# Mutating a nanobody against a Brevibacillus laterosporus zinc finger protein

The nanobody covers a patch of loops, flanked by helices and short strands, on the CHC2 zinc finger domain-containing protein from Brevibacillus laterosporus. The patch mixes hydrophobic side chains with polar and charged ones. Every structure and outcome here comes from a prediction model, and none from an assay.

Target sequence: MRDQLSVEDVKMNVDILDVIQEYVILRKSGRNYVGLCPFHSEKTGSFNVNQQEQFFKCFGCGEGGVVFTFLMKITSEPFAVVLKMLRERQENGIKRVTEGSIKKSTKKLPDKELHQISTSLA

Starting nanobody: QVQLVESGGGVVQTGDSLMLSCTVSGHTRSYLVAGWFRQTPRKQREFVAAIWRGAGRDIYGNSVKGRFTVSRDNAKNMVYLRMNSLKPEDTAVYFCAVQVRVGLDLEDEEYYNYWGQGTQVTVSS

The predicted pose of the binder on its target:
Amino acid sequence: MRDQLSVEDVKMNVDILDVIQEYVILRKSGRNYVGLCPFHSEKTGSFNVNQQEQFFKCFGCGEGGVVFTFLMKITSEPFAVVLKMLRERQENGIKRVTEGSIKKSTKKLPDKELHQISTSLA
Amino acid sequence: QVQLVESGGGVVQTGDSLMLSCTVSGHTRSYLVAGWFRQTPRKQREFVAAIWRGAGRDIYGNSVKGRFTVSRDNAKNMVYLRMNSLKPEDTAVYFCAVQVRVGLDLEDEEYYNYWGQGTQVTVSS
């Protein structure tokens, strides 16, 4: 049986901002990162991620919590599945790029040729 | 990478209903929002509807709210657009598209990373 990171170890080694940015585009706004809440309908970005304190909060709908809370909601998976996902992320991805790694140049944002790119599957 | 193929377009009459399908293949878990847009030759591309792959709400453009319904079947990697009470103004090429990450605006085409080729819907008087 493989050794597994404890819930506390996962929380300490996982940056909620890195996780949430895989699902939500965020902008830095003061001490927080802000974007459109994925859990309710709104036009103004009231979804806040506090990287220092490692929590999220939407001031529009009241949803908030830690990385596990976010992943359970966004994936619709139970805690056990989310914990497994994070353990595997840590084992396979190591820590996110900090030093010695080349920045990824993969931008997925649209550009002036969005329509042409979509039709060419490239 | 994700590939999208629309189907179900055709010629119908005013007042008819039509259902469009979008087949998603490739890395099918890699998107979080699916959307529908439409394009006429004389106007800019218009947002129609969007739906979350997971636990989100569907959103509609003002011109179709109440008449169109977006839905999905994640097990089959399908996204649907049911169009009721069709009008000649709904005549357009309809495109399915997906956001890999939730953008700052679900109606803004700049946040959609992959697009289908489109399917023609023509509504006769």

Numbering runs sequentially along each chain and follows no antibody scheme. At the start, the binder's CDR3 lies along target residues Gln21 to Arg27 and also reaches Leu36 and Lys43. CDR2 meets the target's Pro38 and Ser41, and CDR1 meets its Tyr23. All mutations are in the binder, and each mutant is built from and compared with the best design so far.

1. G54L is predicted to be helpful. Gly54 in CDR2 has no consistent contact with the target, whereas leucine rests against the target's Ile74 in a shifted pose. The gain probably comes from giving that hydrophobic helix residue a nonpolar partner. This mutant becomes the best design so far.

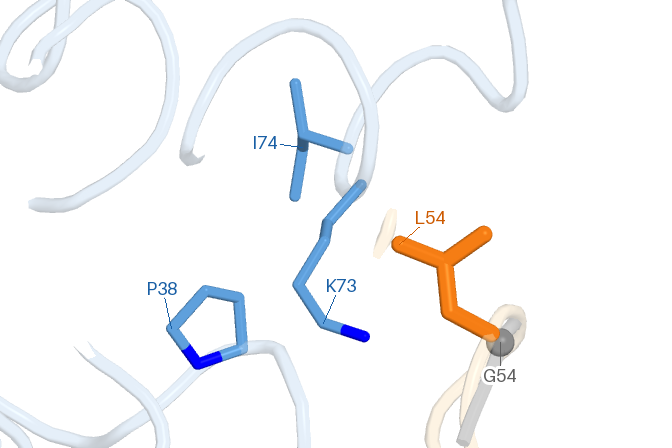
G54L near target Pro38, Lys73 and Ile74, with the old side chain in gray, the new one in orange and target residues in blue. Each close-up shows one of several predicted models, with close polar atoms joined by dashes; the text goes by what most predictions agree on, which may be fewer bonds.

2. I59W is predicted to be harmless but no improvement. Ile59 in CDR2 makes no lasting contact, while tryptophan lies against the target's Ser41, Glu42 and Lys43 as the pose moves. These polar residues may offer a large aromatic ring little hydrophobic surface to bury. Ile59 stays.

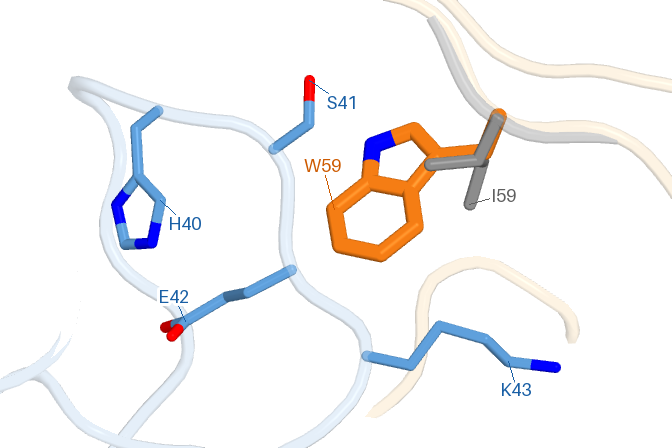
I59W beside target His40, Ser41, Glu42 and Lys43.

3. L104R is expected to give a weaker binder. Leu104 in CDR3 sits against the target's Ile25, Leu26 and Arg27, and with arginine the model cannot place the nanobody reliably. A long, charged side chain plausibly fits this spot poorly, especially beside another arginine. Leu104 is retained.

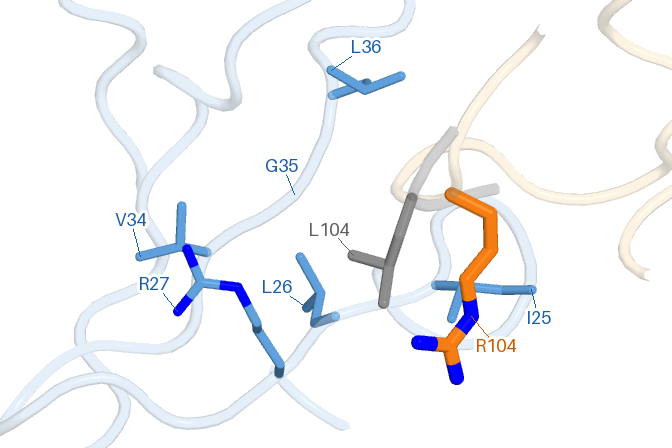
L104R with target Ile25, Leu26, Arg27 and Val34 to Leu36.

4. R101N brings a large predicted loss. Arg101 in CDR3 hydrogen-bonds to the backbone of the target's Gln21 and lies along Glu22, Tyr23 and Ile25. The mutant has no dependable pose. Asparagine can donate hydrogen bonds too, but is probably too short to reach that backbone while covering the same surface. The mutation is dropped.

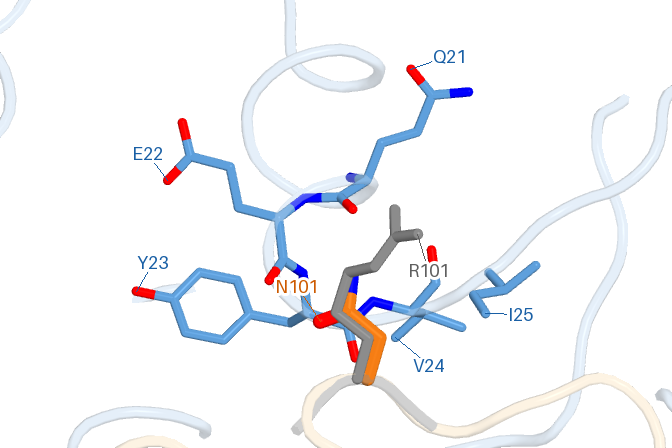
R101N next to target residues Gln21 through Ile25.

5. L104I is predicted to be damaging. The modelled complex becomes uncertain, although isoleucine matches leucine in size and is similarly hydrophobic. Because it branches closer to the backbone, the result suggests that shape matters against the target's Ile25, Leu26 and Arg27, and that charge alone need not explain the arginine result. Leucine stays.

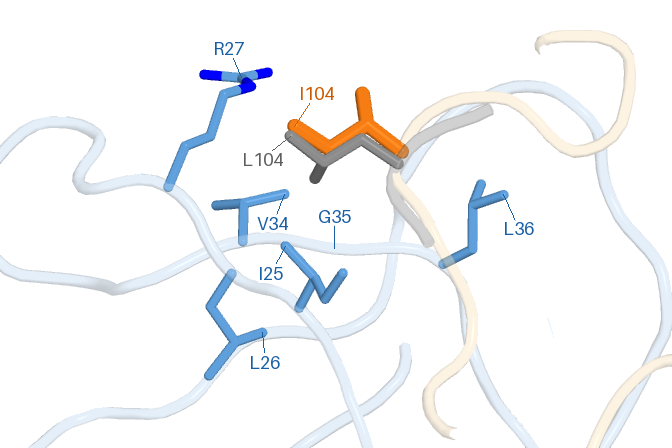
L104I shown against target Ile25 to Arg27 and Val34 to Leu36.

6. With L104Y, the nanobody is expected to be a much weaker binder. Leucine's contacts with the target's Ile25 to Arg27 give way to an unresolved binding mode. A rigid, bulky ring is presumably a poor substitute for a compact aliphatic side chain here, and it is not adopted.

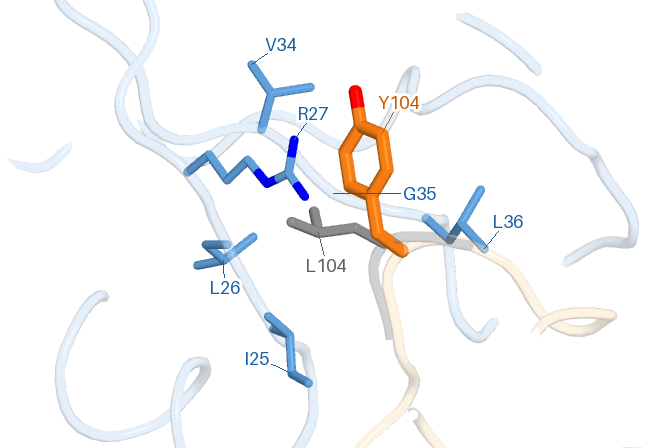
L104Y near target Ile25, Leu26, Arg27, Val34, Gly35 and Leu36.

7. R29V + G103M is predicted to be very harmful. Arg29 in CDR1 has no regular partner beforehand, and Gly103 in CDR3 only grazes the target's Ile25 and Leu36. The double mutant cannot be positioned with confidence. Methionine may crowd a close approach of the two chains, but this pair does not separate the two effects. Neither mutation is kept.

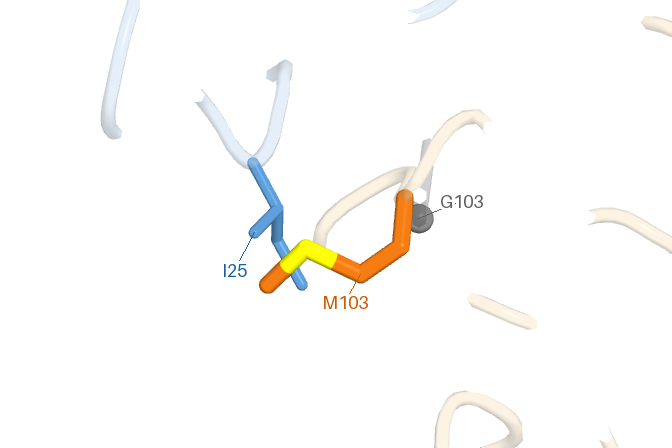
G103M beside target Ile25.

8. R101E produces a large predicted loss. No trustworthy pose remains. Glutamate cannot donate arginine's hydrogen bond to the target's Gln21 backbone, and it would bring a negative charge near Glu22. Together with the asparagine mutant, this suggests that the position needs both reach and a hydrogen-bond donor. Arg101 remains.

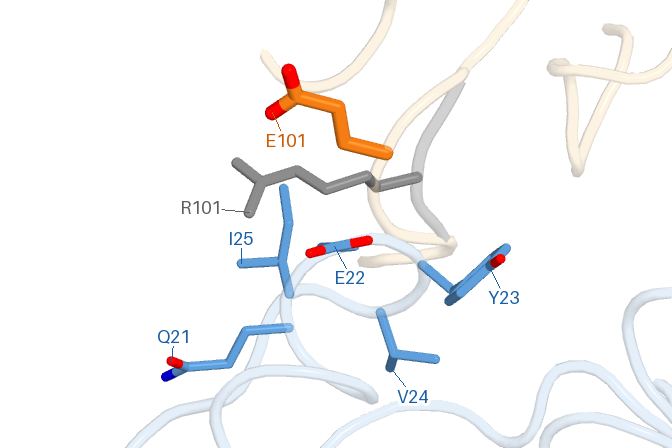
R101E alongside target Gln21, Glu22, Tyr23, Val24 and Ile25.

9. L104H is predicted to be severely damaging. Where leucine meets the target's Ile25, Leu26 and Arg27, histidine offers a flat, polar ring, and the model settles on no clear arrangement. Charged, aromatic and differently branched replacements all fare worse, which points to a fit specific to leucine. The mutant is set aside.

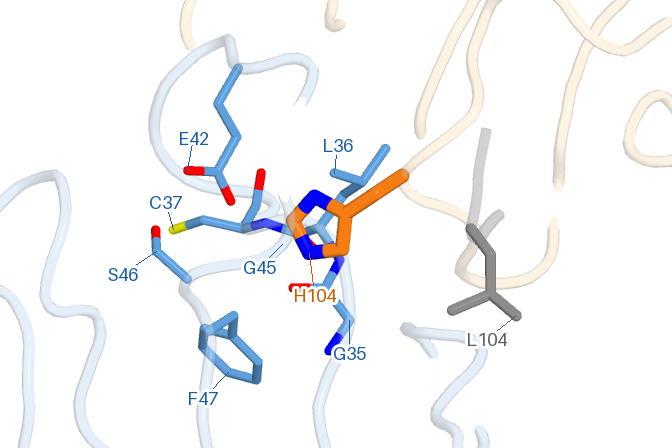
L104H with target Gly35 to Cys37, Glu42 and Gly45 to Phe47.

10. G103W is expected to make a far weaker binder. Gly103 merely brushes the target's Ile25 and Leu36, yet replacing it alone leaves the pose in doubt. There may be no room for a side chain, or CDR3 may need a backbone conformation that glycine adopts most easily. Either reading also fits the mutant containing methionine. Glycine stays.

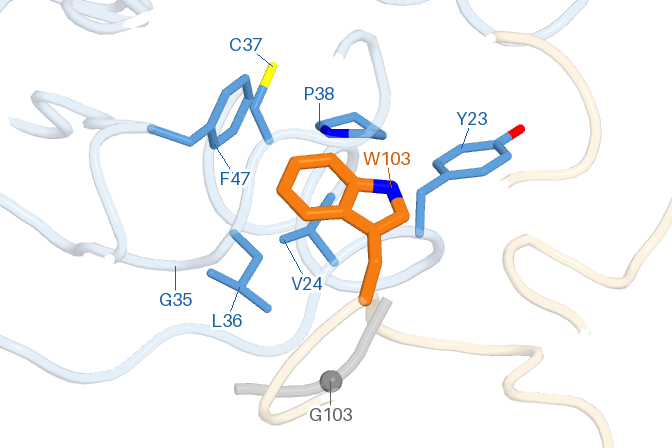
G103W among target Tyr23, Val24, Gly35 to Pro38 and Phe47.

11. V102M is predicted to be strongly harmful. Val102 in CDR3 forms backbone-to-backbone hydrogen bonds with the target's Tyr23 and Ile25, while its side chain meets Leu36 and Pro38. Methionine yields no credible pose. Its long, unbranched chain may fit the space badly and disturb the backbone pairing, so it is not carried forward.

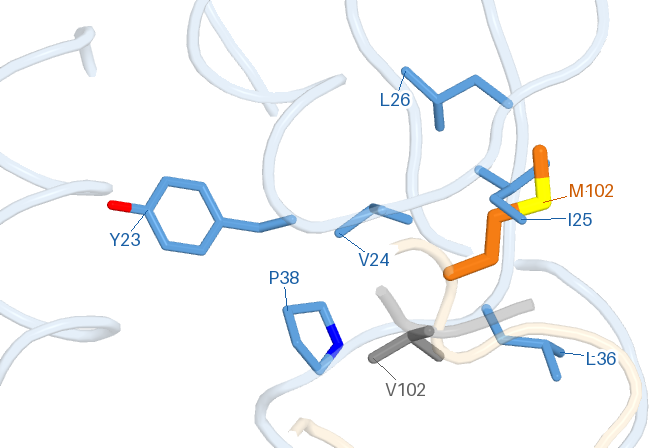
V102M near target Tyr23 to Leu26, Leu36 and Pro38.

12. L106A gives a predicted gain. Leu106 in CDR3 rests on the target's Leu36, while alanine has no persistent contact, and the pose shifts. The binder's Arg29 gains a salt bridge with target Glu77, its Arg53 a hydrogen bond to the Ile74 backbone, and its Leu54 a contact with Phe39. Lost are the binder's Trp52 contact with Pro38, its Glu107 salt bridge with Lys43 and its Tyr111 contact with Ile25. Trimming the side chain may let the nanobody settle better overall, though the contacts do not establish why. This is now the best design so far.

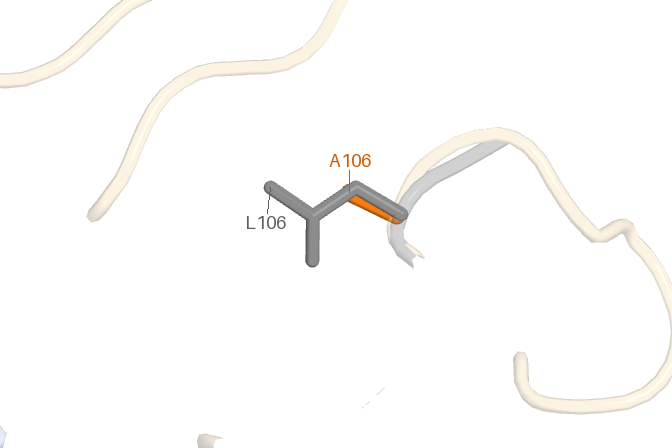
L106A, with no target residue close enough to be drawn.

13. G56D is predicted to be tolerated, with essentially no change. The pose moves, but aspartate at this CDR2 position only skims the target's Ser41, as glycine does. The new charge apparently finds no partner, and Gly56 is kept.

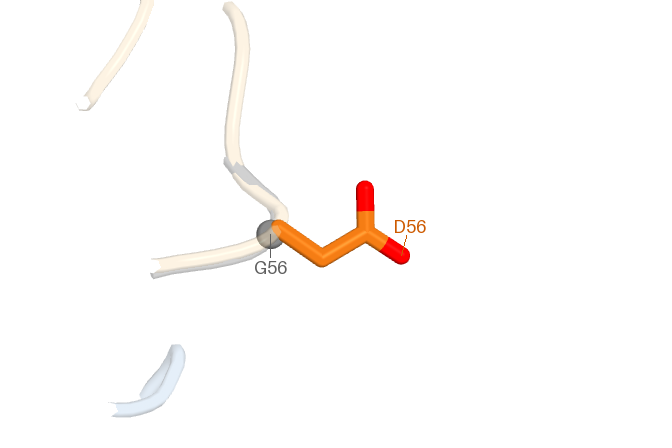
G56D, with no target residue within drawing range.

14. R57S + Y111Q is expected to be a stronger binder. Arg57 in CDR2 lightly touches the target's Ser41 and Glu42, whereas serine hydrogen-bonds to both the backbone and side chain of Ser41. In CDR3, Tyr111 lies against target His115, while glutamine just reaches Ile25. In the shifted pose, the binder's Trp52 regains Pro38 and hydrogen-bonds to the backbones of Cys37 and His40. The binder's Arg29 and Arg53 lose their bonds to Glu77 and Ile74, and its Ala55 loses a contact with His40. A small polar residue may let CDR2 approach the target loop more closely, but neither mutation is tested alone. Both enter the best design so far.

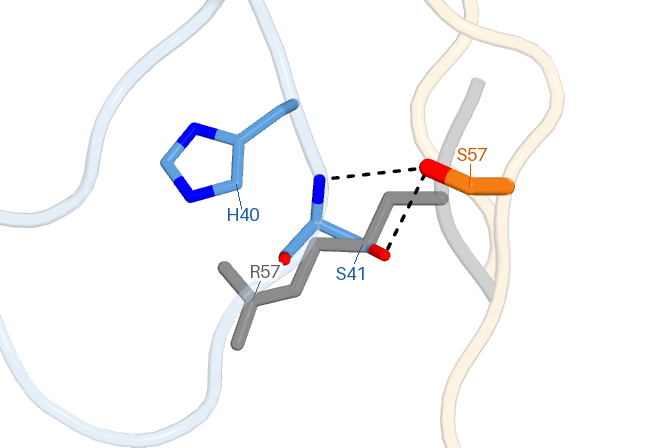
R57S beside target His40 and Ser41.

15. V102L is predicted to be advantageous. Leucine preserves valine's backbone hydrogen bonds with the target's Tyr23 and Ile25 and its contacts with Leu36 and Pro38, and it adds Val24. A slightly larger, still branched side chain seems to fill this hydrophobic space better. The contrast with methionine suggests that shape matters, although that mutant was made in an earlier design. Leu102 joins the best design so far.

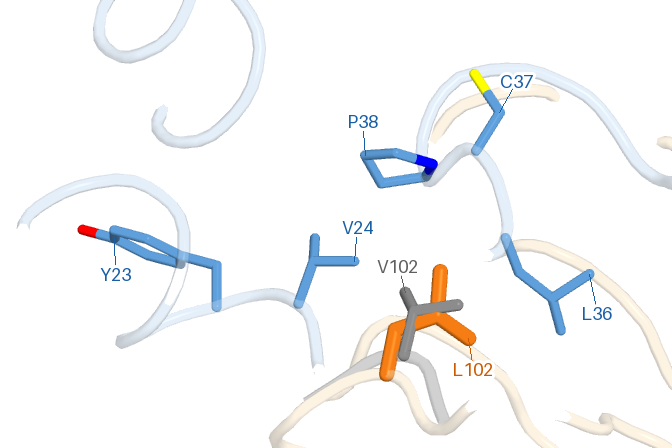
V102L with target Tyr23, Val24, Leu36, Cys37 and Pro38.

16. D58S + G103N leads to a large predicted loss. Beforehand, Asp58 in CDR2 hydrogen-bonds through its backbone to the target's Ser41, and Gly103 is in marginal contact with Ile25 and Leu36. Afterwards the pose is unreliable. Serine could in principle keep a backbone bond, and every mutant that replaces Gly103 fares badly, so asparagine is the likelier cause, though this is unproven. Both mutations are discarded.

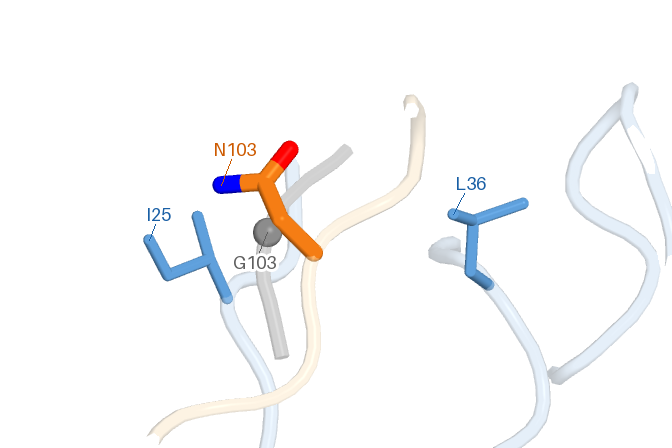
G103N next to target Ile25 and Leu36.

The best design overall is mutant 15, carrying G54L + R57S + V102L + L106A + Y111Q. It is expected to be a much stronger binder than the starting nanobody, and its interface is modelled with confidence.

Final nanobody: QVQLVESGGGVVQTGDSLMLSCTVSGHTRSYLVAGWFRQTPRKQREFVAAIWRLAGSDIYGNSVKGRFTVSRDNAKNMVYLRMNSLKPEDTAVYFCAVQVRLGLDAEDEEQYNYWGQGTQVTVSS

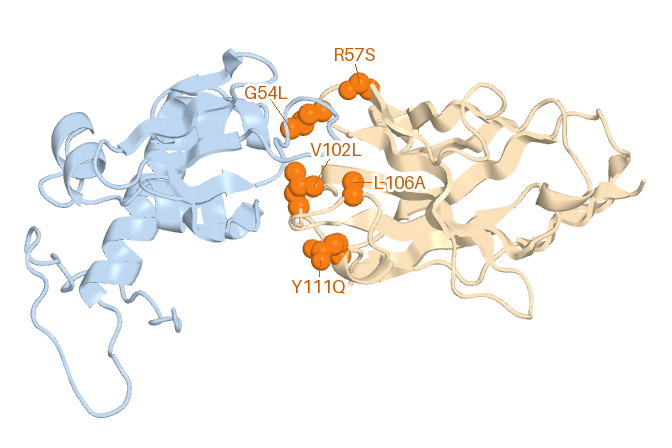
The whole final complex, with the target in pale blue, the binder in pale orange and side chains that differ from the start as orange spheres.

On this target, the predictions favor a CDR3 fitted closely along Gln21 to Ile25. The binder's Arg101 supplies a long hydrogen-bond donor to the Gln21 backbone. Its Leu102 pairs with the target backbone while filling the space among Val24, Leu36 and Pro38. Position 103 does best as glycine, and position 104 as leucine against target Ile25. Alanine is preferred to leucine at binder position 106, and the binder's Glu107 forms a salt bridge with target Lys43.

In CDR2, the predictions favor a hydrophobic Leu54 against the target's Phe39 and Ile74. The binder's Trp52, Ser57 and Asp58 backbone hydrogen-bond along the Cys37 to Ser41 loop, with the caveat that Ser57 is only assessed together with Gln111. In CDR1, Arg29 bonds to the target's Glu22 backbone, and Leu32 covers Tyr23 and Ile74.

The predictions argue against shorter or acidic residues at binder position 101, methionine at 102, added bulk at 103, and any of the tested replacements for Leu104. Aspartate at 56 and tryptophan at 59 bring no expected benefit.